The surface this nanobody covers is a stretch of beta strands and neighbouring loops on the growth inhibitor PemK from Streptosporangiales. It offers a mixture of chemistry: small hydrophobic side chains, charged and polar ones, and exposed pieces of backbone.

Here is the target sequence: MSDHRFGEVWTVQLGDRQEDRLIVSGDFYHTLYGDNVLTAHVAPADMARSLTAFVVDVGDGQAAMVDRISTVAVTRLKSKVGNLPEAQLSDVRSMIGTIFGLTG

And here is the starting nanobody: EVQLVESGGGLVQPGGSLRLSCTTSTSISSLRAMGWYRQAPGKQRELVASIFRLGGTDYADSMKGRFTISRDNARNTVFLEMNNLTTEDTAVYYCNASKLSSSGSTEHYWGQGTQVTVSS

Backbone model:
């Protein structure tokens, strides 16, 4: 059973390095495909805003770049470190729609 | 090592309120999360509320709307505001802190607990 959900921020273990990632794959996807999650990269907020317009604040001066998506094996998700409030989840869904051309 | 000191427990009448505090020896920003668990006699310890390093919160379903977790990072303190208490809230309340080690394992630290008793 997967403990992770859309809109949560998790620290992932990548060899000797740890990174924070925002989960952008939906909970139904996690139920069907238990091995992987799609994650948006997190960076210091000023750096993220210099790189893309598709940014959501995730706390502690950090932001997720919603257009910078990578697949991570579920076994690498080590610790939940945050979750987004509903208003920001709505923003992420809108950004995903725009990024993938699903609105219109 | 993370040391945790709880305060604010006591005896309260049904419908009353209490505020629990937990002060940590370590900067809250270096921890994964802080939170409150409770254990009533004969029952398993259960999550009440958590506040994560990045500010998100999580509540057990039975506490929704009545309990609020918050923090003051400058004072290394986490609070649990408990409102509209019932006798079913009687328990020892434990402060918890968790930390992700560099090897990816989660370490948990516990306070000694503070008794909350709801009785008329």
């Amino acid at each position: 059973m997967s403990d992770h959900r859309f809109g949560e921020v998790w620290t992932v273990q990548l060899g000797d390095r740890q990174e924070d990632r925002l989960i952008v794959s939906g909970d139904f996807y996690h139920t069907l495909y238990g091995d992987n999650v799609l994650t948006a990269h997190v960076a210091p907020a000023d750096m993220a805003r210099s790189l893309t317009a598709f940014v959501v604040d995730v706390g502690d001066g950090q932001a997720a770049m919603v257009d910078r998506i990578s697949t991570v094996a579920v076994t690498r998700l080590k610790s939940k470190v945050g979750n987004l409030p509903e208003a920001q989840l709505s923003d992420v869904r809108s950004m995903i729609g725009t990024i993938f051309g699903l609105t219109g | 090592e993370v040391q945790l000191v709880e305060s604010g427990g006591g005896l309260v009448q049904p419908g009353g309120s209490l505020r629990l505090s937990c002060t940590t020896s370590t900067s809250i920003s270096s921890l994964r999360a802080m939170g409150w668990y409770r254990q009533a006699p004969g029952k398993q310890r259960e999550l009440v509320a958590s506040i994560f390093r990045l500010g998100g919160t999580d509540y057990a379903d039975s506490m929704k709307g009545r309990f609020t977790i918050s923090r003051d990072n400058a004072r290394n303190t986490v609070f649990l505001e408990m409102n509209n208490l019932t006798t079913e809230d009687t328990a020892v309340y434990y402060c918890n802190a968790s930390k992700l080690s560099s090897s990816g394992s989660t370490e948990h630290y516990w306070g000694q607990g503070t008794q909350v008793t709801v009785s008329s």

Numbering runs sequentially along each chain, so it follows no antibody scheme. Every verdict on binding comes from a computed assessment of a computed structure, and nothing is measured.

At the outset, the binder's Arg32, in CDR1, meets target Ser79 and Lys80. In CDR2, Phe52, Arg53 and Leu54 gather around target Val81, and Arg53 forms a salt bridge with target Asp20. CDR3 reaches target Gln18 through Leu100, Ser101 and Ser102. At each step a script makes a mutation in the best design so far, which we call the incumbent.

## Step 1: Leu100Val

We begin in CDR3 with Leu100Val, which is predicted to bind worse. The leucine rests against target Thr11, Gln18, Lys78 and Ser79, whereas the valine variant cannot be placed reliably on the target. Valine is also hydrophobic but a carbon shorter, so it may lack the necessary reach. The starting design remains the incumbent.

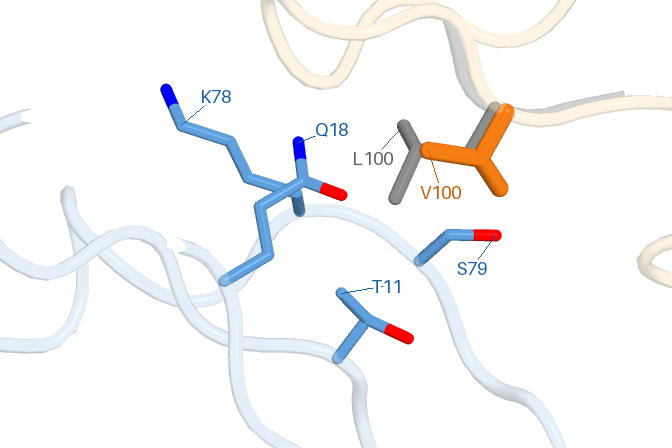
Leu100Val is shown with the old side chain in gray, the new one in orange, and target Thr11, Gln18, Lys78 and Ser79 in blue. Each close-up shows one of several predicted models, with close polar atoms joined by dashes; the text follows the consensus of the predictions, so the two can differ.

## Step 2: Gly55Lys

With Gly55Lys, in CDR2, predicted affinity increases greatly. The glycine has no lasting contact with the target. The lysine forms backbone-to-backbone hydrogen bonds with target Val58 and Asn83, lies against Val58, Pro85 and Gln88, and hydrogen bonds to Gln88. Nearby, the binder's Asp58 gains a hydrogen bond to target Asn83.

Notice that this lysine makes no salt bridge. The benefit probably comes from a long side chain lying along the surface while the loop's backbone pairs with the target's. We carry Lys55 forward.

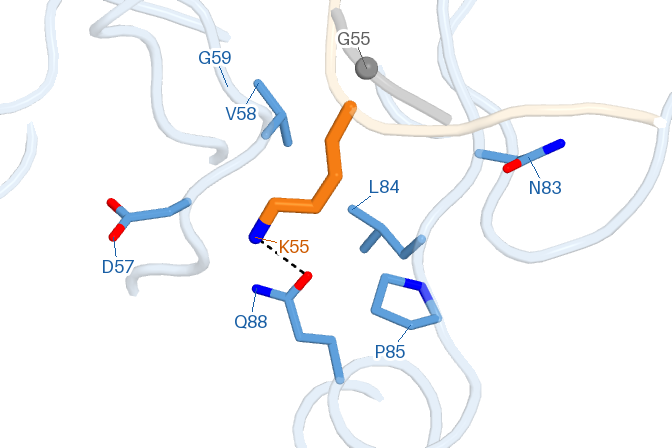
Gly55Lys is shown among target residues including Val58, Asn83, Pro85 and Gln88.

## Step 3: Ser103Asp

Ser103Asp, in CDR3, leaves predicted affinity about the same. Serine and aspartate alike only graze target Gln13 and Gln18, so the added negative charge seems to have little to act on. The incumbent keeps its serine.

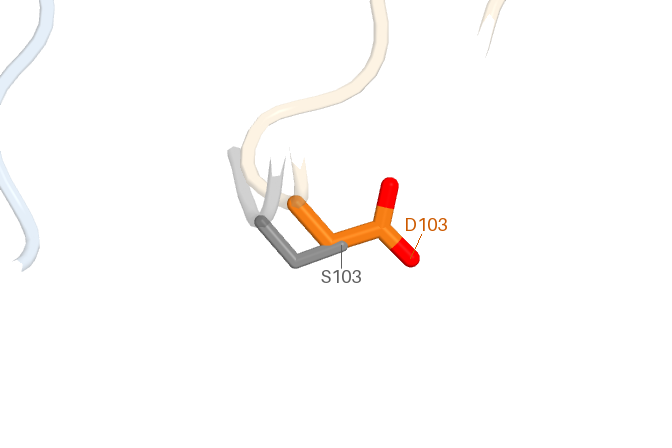
Ser103Asp appears alone, with no target residue near enough to draw.

## Step 4: Gly56Thr

Back in CDR2, Gly56Thr is predicted to bind far more weakly. The glycine merely brushes target Asn83, yet with threonine the model finds no trustworthy arrangement of the complex. Glycine fits tight spaces and adopts backbone angles that other residues resist, and either property could matter here. We keep Gly56.

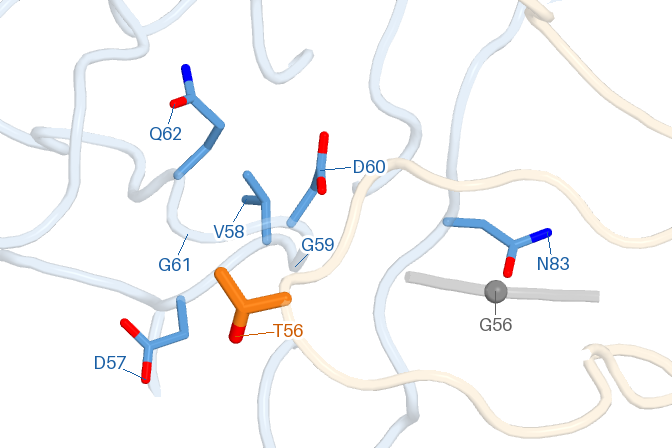
The Gly56Thr variant is laid onto the earlier design's pose, beside target Asp57 through Gln62 and Asn83.

## Step 5: Phe52Tyr

Phe52Tyr adds a hydroxyl to a CDR2 ring and is predicted to strengthen binding. Both rings lie against target Lys80, Val81 and Gly82, so the contacts do not explain the gain. Perhaps a polar tip suits the ring's surroundings. Tyr52 joins Lys55 in the incumbent.

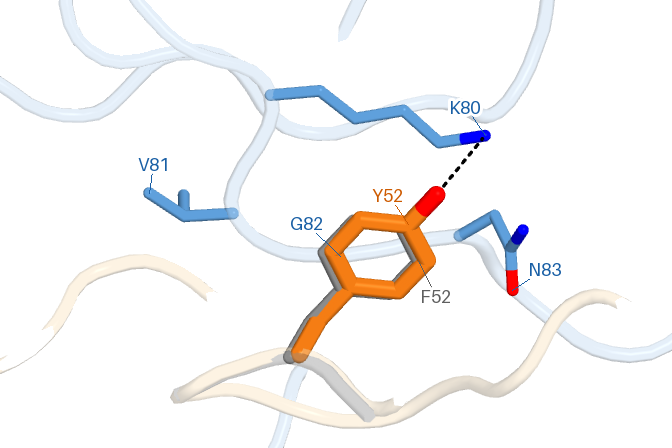
Phe52Tyr is shown with target Lys80, Val81, Gly82 and Asn83.

## Step 6: Leu100Val

Leu100Val returns, now alongside Tyr52 and Lys55, and predicted affinity decreases. Where leucine spans target Thr11, Gln18, Lys78 and Ser79, valine only skims Gln18 and Ser79. The binder's Arg32 gains a hydrogen bond to the backbone of target Lys80, and its Arg53 settles against target Val81, apparently without making up the loss. This supports the idea that position 100 needs reach, and leucine stays.

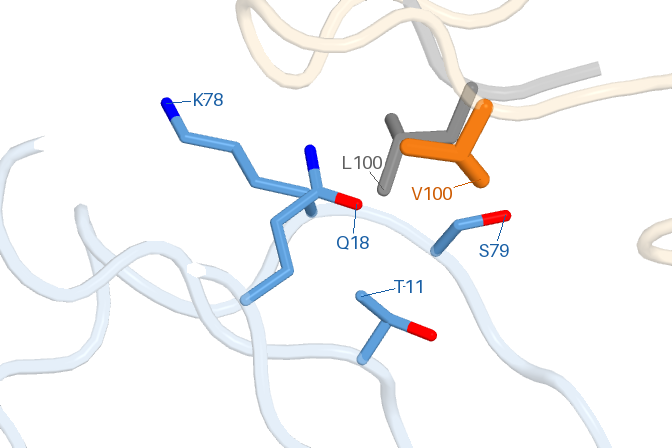
Leu100Val is shown facing target Thr11, Gln18, Lys78 and Ser79.

## Step 7: Leu54Ile

Leu54Ile swaps one isomer for another in CDR2, and the variant is predicted to bind far worse. Leucine nestles among target Val9, Val58 and Val81, with its backbone hydrogen bonded to that of Val81. Isoleucine keeps that bond and still meets Val58 and Val81, but trades Val9 for target Asp20 and Gly59. Next door, the binder's Lys55 stops packing against target Pro85 and Gln88.

Branching closer to the backbone seems to spoil the fit to this hydrophobic patch, even at identical size. Leu54 is retained.

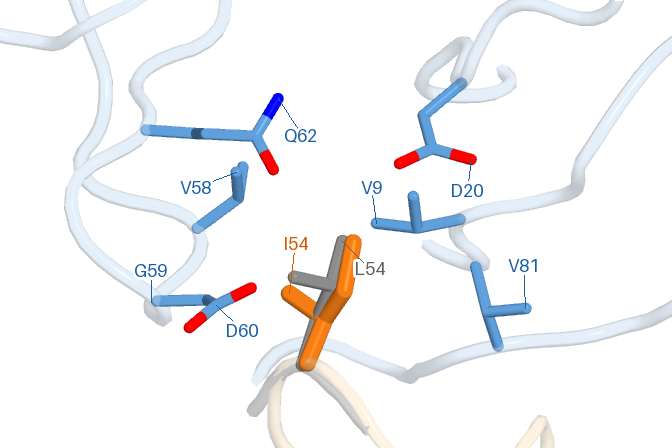
Leu54Ile is shown among target residues including Val9, Asp20, Val58, Gly59 and Val81.

## Step 8: Leu54Ser

At the same position, Leu54Ser is predicted to weaken binding severely. The variant has no dependable placement, so we cannot read its contacts. A small polar serine presumably cannot cover target Val9, Val58 and Val81 as leucine does. The incumbent stands.

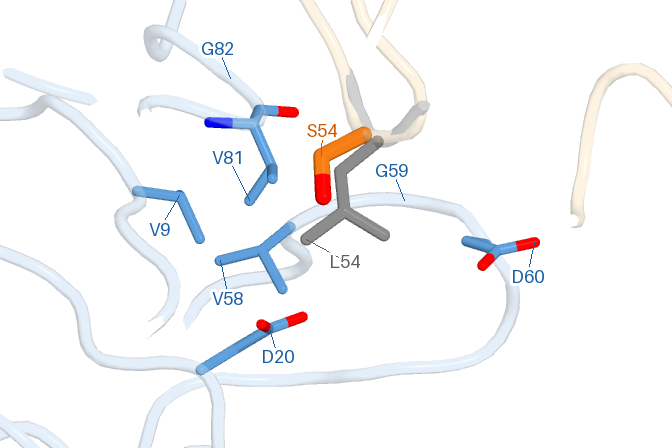
Leu54Ser is shown with target Val9, Val58, Val81 and their neighbours.

## Step 9: Gly104Leu

In CDR3, Gly104Leu brings a large decrease in predicted affinity. The glycine's backbone hydrogen bonds to target Gln13, while leucine simply leans on that residue. The binder also loses the backbone hydrogen bonds from Ser101 to target Gln18 and from Ser102 to target Gln13. The added bulk probably shifts the loop away from its polar partners, and we keep the glycine.

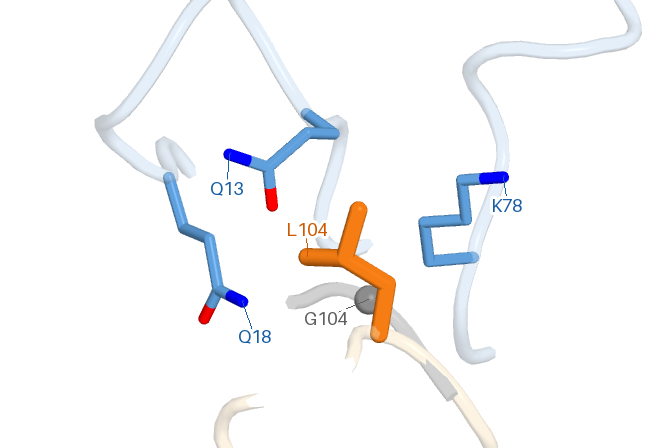
Gly104Leu is shown beside target Gln13, Gln18 and Lys78.

## Step 10: Ser101Gly

The Ser101Gly variant, in the same loop, is predicted to bind more weakly. The backbone hydrogen bond to target Gln18 survives. The binder even gains hydrogen bonds from Arg32 to target Ser79 and Lys80, and contact between its Arg53 and target Val81. The contacts therefore leave the loss unexplained, although glycine might make the loop more flexible and costlier to order. Ser101 stays.

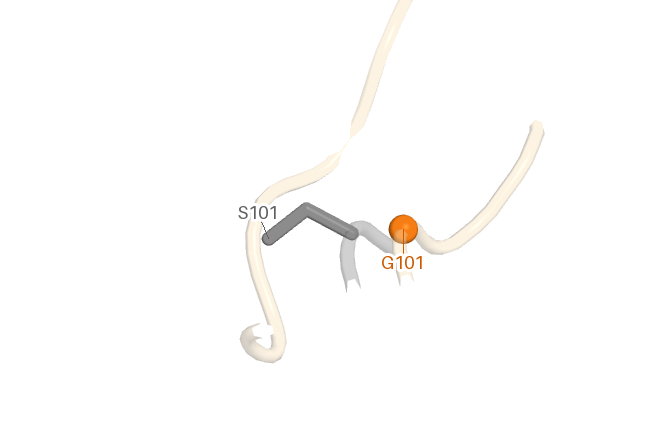
Ser101Gly is shown without target residues, as none lies close enough to draw.

## Step 11: Tyr52Arg

With Tyr52Arg, in CDR2, predicted affinity decreases sharply. Tyrosine covers target Lys80, Val81 and Gly82, but the arginine variant settles into no convincing pose. A flexible, charged chain is probably a poor substitute for a flat ring, and it may also be repelled by target Lys80. We keep the tyrosine.

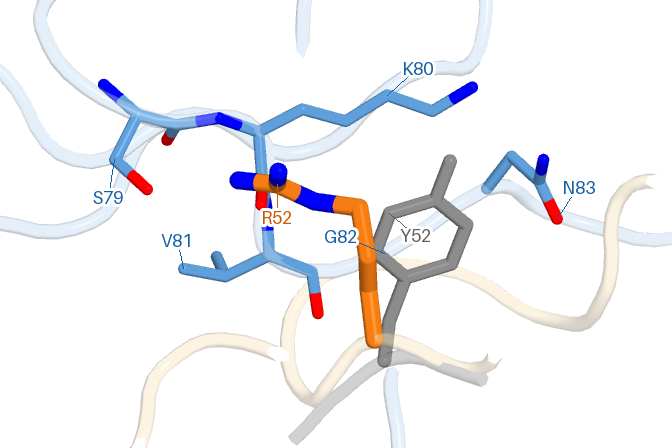
The Tyr52Arg variant is laid onto the earlier design's pose, next to target Ser79 through Asn83.

## Step 12: Leu54Trp

Leu54Trp puts a large aromatic ring into CDR2 and is predicted to bind much worse. Tryptophan keeps contact with target Val9 and Val81, along with the backbone bond to Val81. It loses target Val58 and extends to Asp20, Asp60 and Gln62, hydrogen bonding to Asp20. Elsewhere, the binder's Arg32 gains hydrogen bonds to target Ser79 and Lys80, and its Arg53 meets target Val81.

So new contacts need not mean a better fit. The ring seems too big for the valine patch and spills onto its polar rim. Leucine stays.

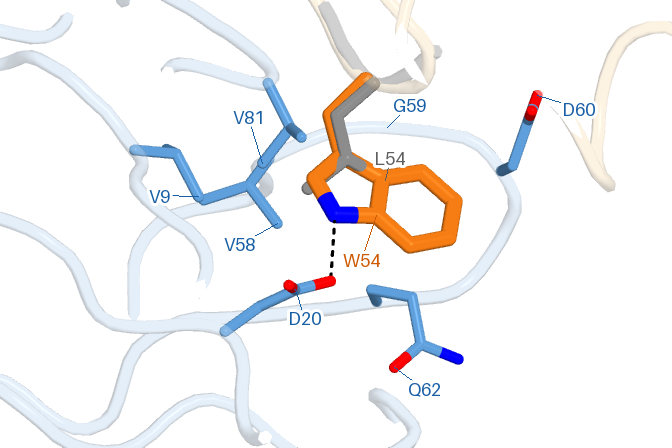
Leu54Trp is shown among target residues including Val9, Asp20, Val58, Asp60, Gln62 and Val81.

## Step 13: Asp58Arg

Asp58Arg reverses a charge in CDR2 and is predicted to weaken binding greatly. The binder's aspartate forms a salt bridge with target Lys80 and a hydrogen bond with target Asn83. With arginine, the binder's position becomes uncertain. The likely cause is that attraction to Lys80 turns into repulsion, though the extra bulk could contribute. Asp58 remains.

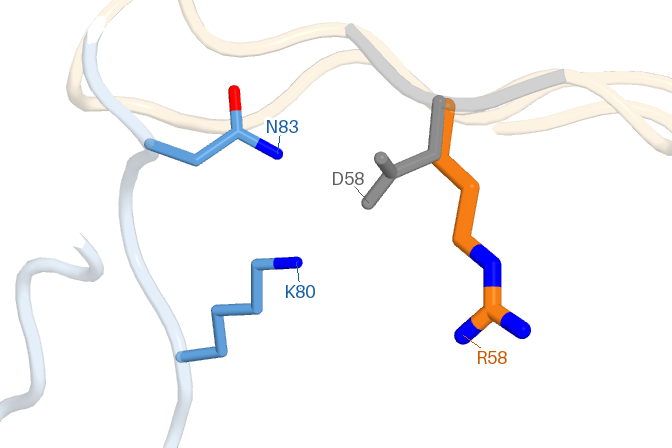
The Asp58Arg variant is laid onto the earlier design's pose, with target Lys80 and Asn83.

## Step 14: Arg32Gln

Over in CDR1, Arg32Gln is predicted to bind far more tightly. In the incumbent, arginine rests on target Ser79 and Val81. Glutamine preserves those contacts and adds a hydrogen bond to target Thr11. The binder's Arg53 also gains a hydrogen bond to Thr11 and packs against Val81, while its Lys55 loses touch with target Pro85.

A shorter, neutral side chain may fit better here, and removing a positive charge may help Arg53 settle against the target. Gln32 enters the incumbent with Tyr52 and Lys55.

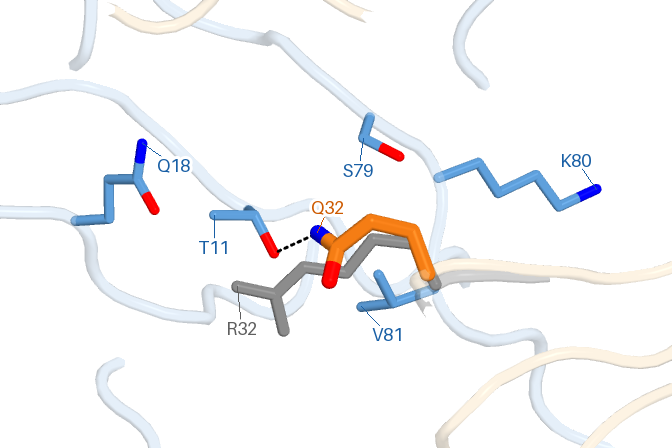
Arg32Gln is shown with target Thr11, Gln18, Ser79, Lys80 and Val81.

## Step 15: Gly56Leu

For Gly56Leu, in CDR2, predicted affinity decreases steeply. Glycine hardly reaches target Asn83, whereas leucine contacts target Asp57, Val58, Pro85 and Gln88. But look at its neighbour: the binder's Lys55 loses its backbone bonds to target Val58 and Asn83, as well as its packing against Val58. Leucine appears to make its contacts by displacing more valuable ones, and we do not keep it.

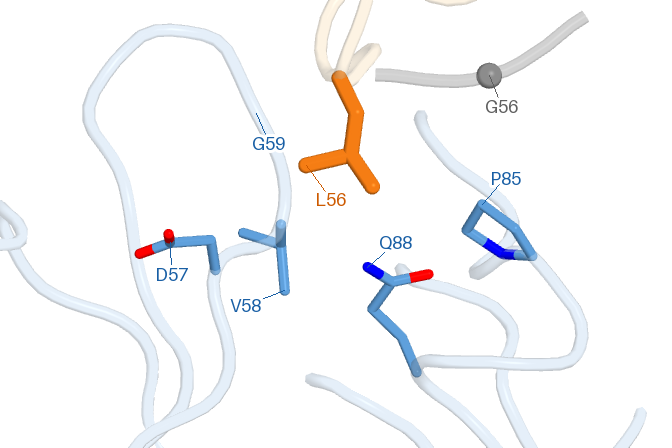
Gly56Leu is shown with the old binder laid onto the new pose, near target Asp57, Val58, Gly59, Pro85 and Gln88.

## Step 16: Tyr52Phe

Tyr52Phe restores the original CDR2 ring and is predicted to bind worse. Either ring covers target Lys80, Val81 and Gly82, and the binder's Lys55 merely exchanges contact with target Leu84 for Pro85. That offers no clear explanation, but the preference agrees with step 5, now with Gln32 present. Tyrosine stays.

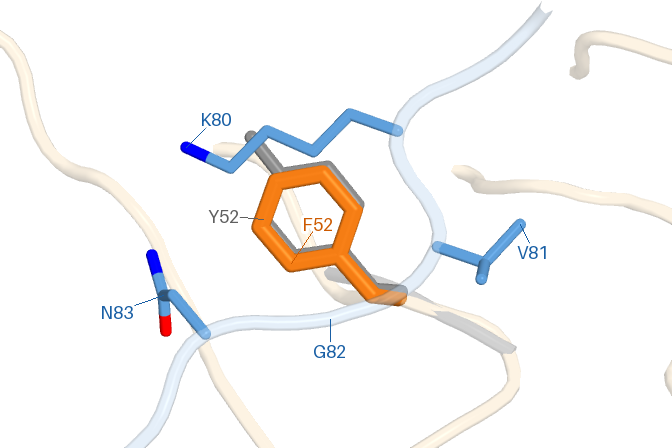
Tyr52Phe is shown against target Lys80, Val81, Gly82 and Asn83.

## Step 17: Gly56Asn

Gly56Asn, in CDR2, is predicted to bind much more weakly. In place of glycine's glancing contact with target Asn83, asparagine hydrogen bonds to that residue's backbone and touches target Gly82. The binder's Lys55 now lies against target Asp60 and forms a salt bridge with it, but again loses its packing against target Val58 and its backbone bonds to Val58 and Asn83.

Threonine, leucine and asparagine differ in chemistry, yet all do badly here. That suggests the loop needs glycine at this position to seat Lys55. The incumbent is unchanged.

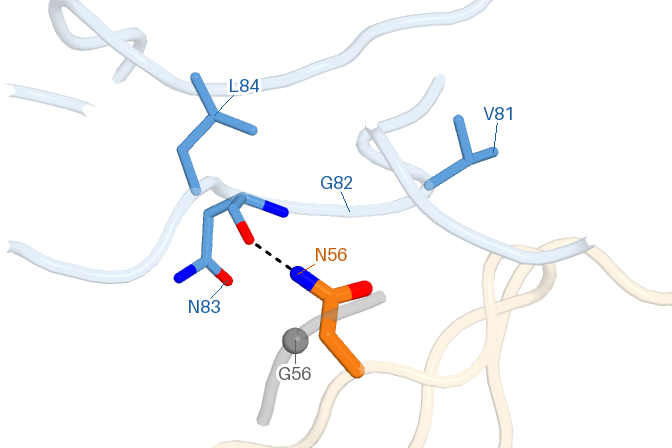
Gly56Asn is shown beside target Val81, Gly82, Asn83 and Leu84.

## The resulting design

The best design overall is Arg32Gln/Phe52Tyr/Gly55Lys. It is predicted to bind far better than the starting nanobody, and its interface is modelled with confidence.

Here is its sequence: EVQLVESGGGLVQPGGSLRLSCTTSTSISSLQAMGWYRQAPGKQRELVASIYRLKGTDYADSMKGRFTISRDNARNTVFLEMNNLTTEDTAVYYCNASKLSSSGSTEHYWGQGTQVTVSS

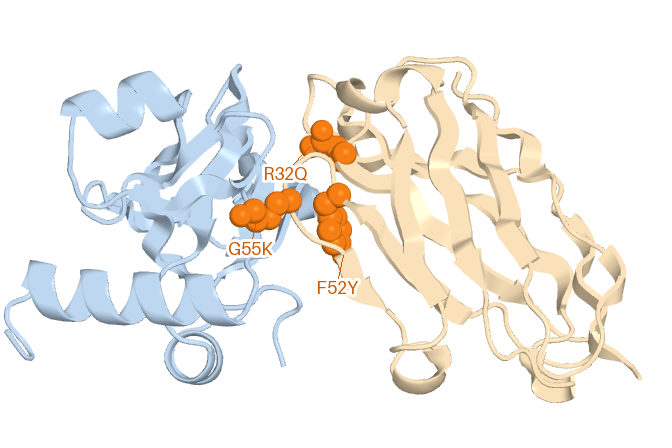
The whole complex is shown with the target in pale blue, the binder in pale orange, and the side chains of Arg32Gln/Phe52Tyr/Gly55Lys as orange spheres.

So what does this target want from a binder? The predictions favor an interface built mainly on CDR2. They favor an aromatic ring at 52, preferably tyrosine, and leucine at 54 to fit target Val9, Val58 and Val81. Lysine at 55 pairs its backbone with target Val58 and Asn83, apparently helped by glycine at 56, and aspartate at 58 complements target Lys80. The binder's Arg53 and Thr57 also make contacts, with target Asp20 and Asn83 respectively, but neither is tested by mutation.

Around that core, the predictions favor neutral glutamine over arginine at binder position 32, within reach of target Thr11. In CDR3 they favor leucine at 100, serine at 101 and glycine at 104, with the loop's backbone hydrogen bonding to target Gln13 and Gln18. Position 103 accepts serine or aspartate.

They argue against reshaping the binder's Leu54, shortening Leu100, placing arginine at 52 or 58, or adding bulk at Gly56 or Gly104. On this surface, they disfavor new side-chain contacts that come at the cost of backbone hydrogen bonds.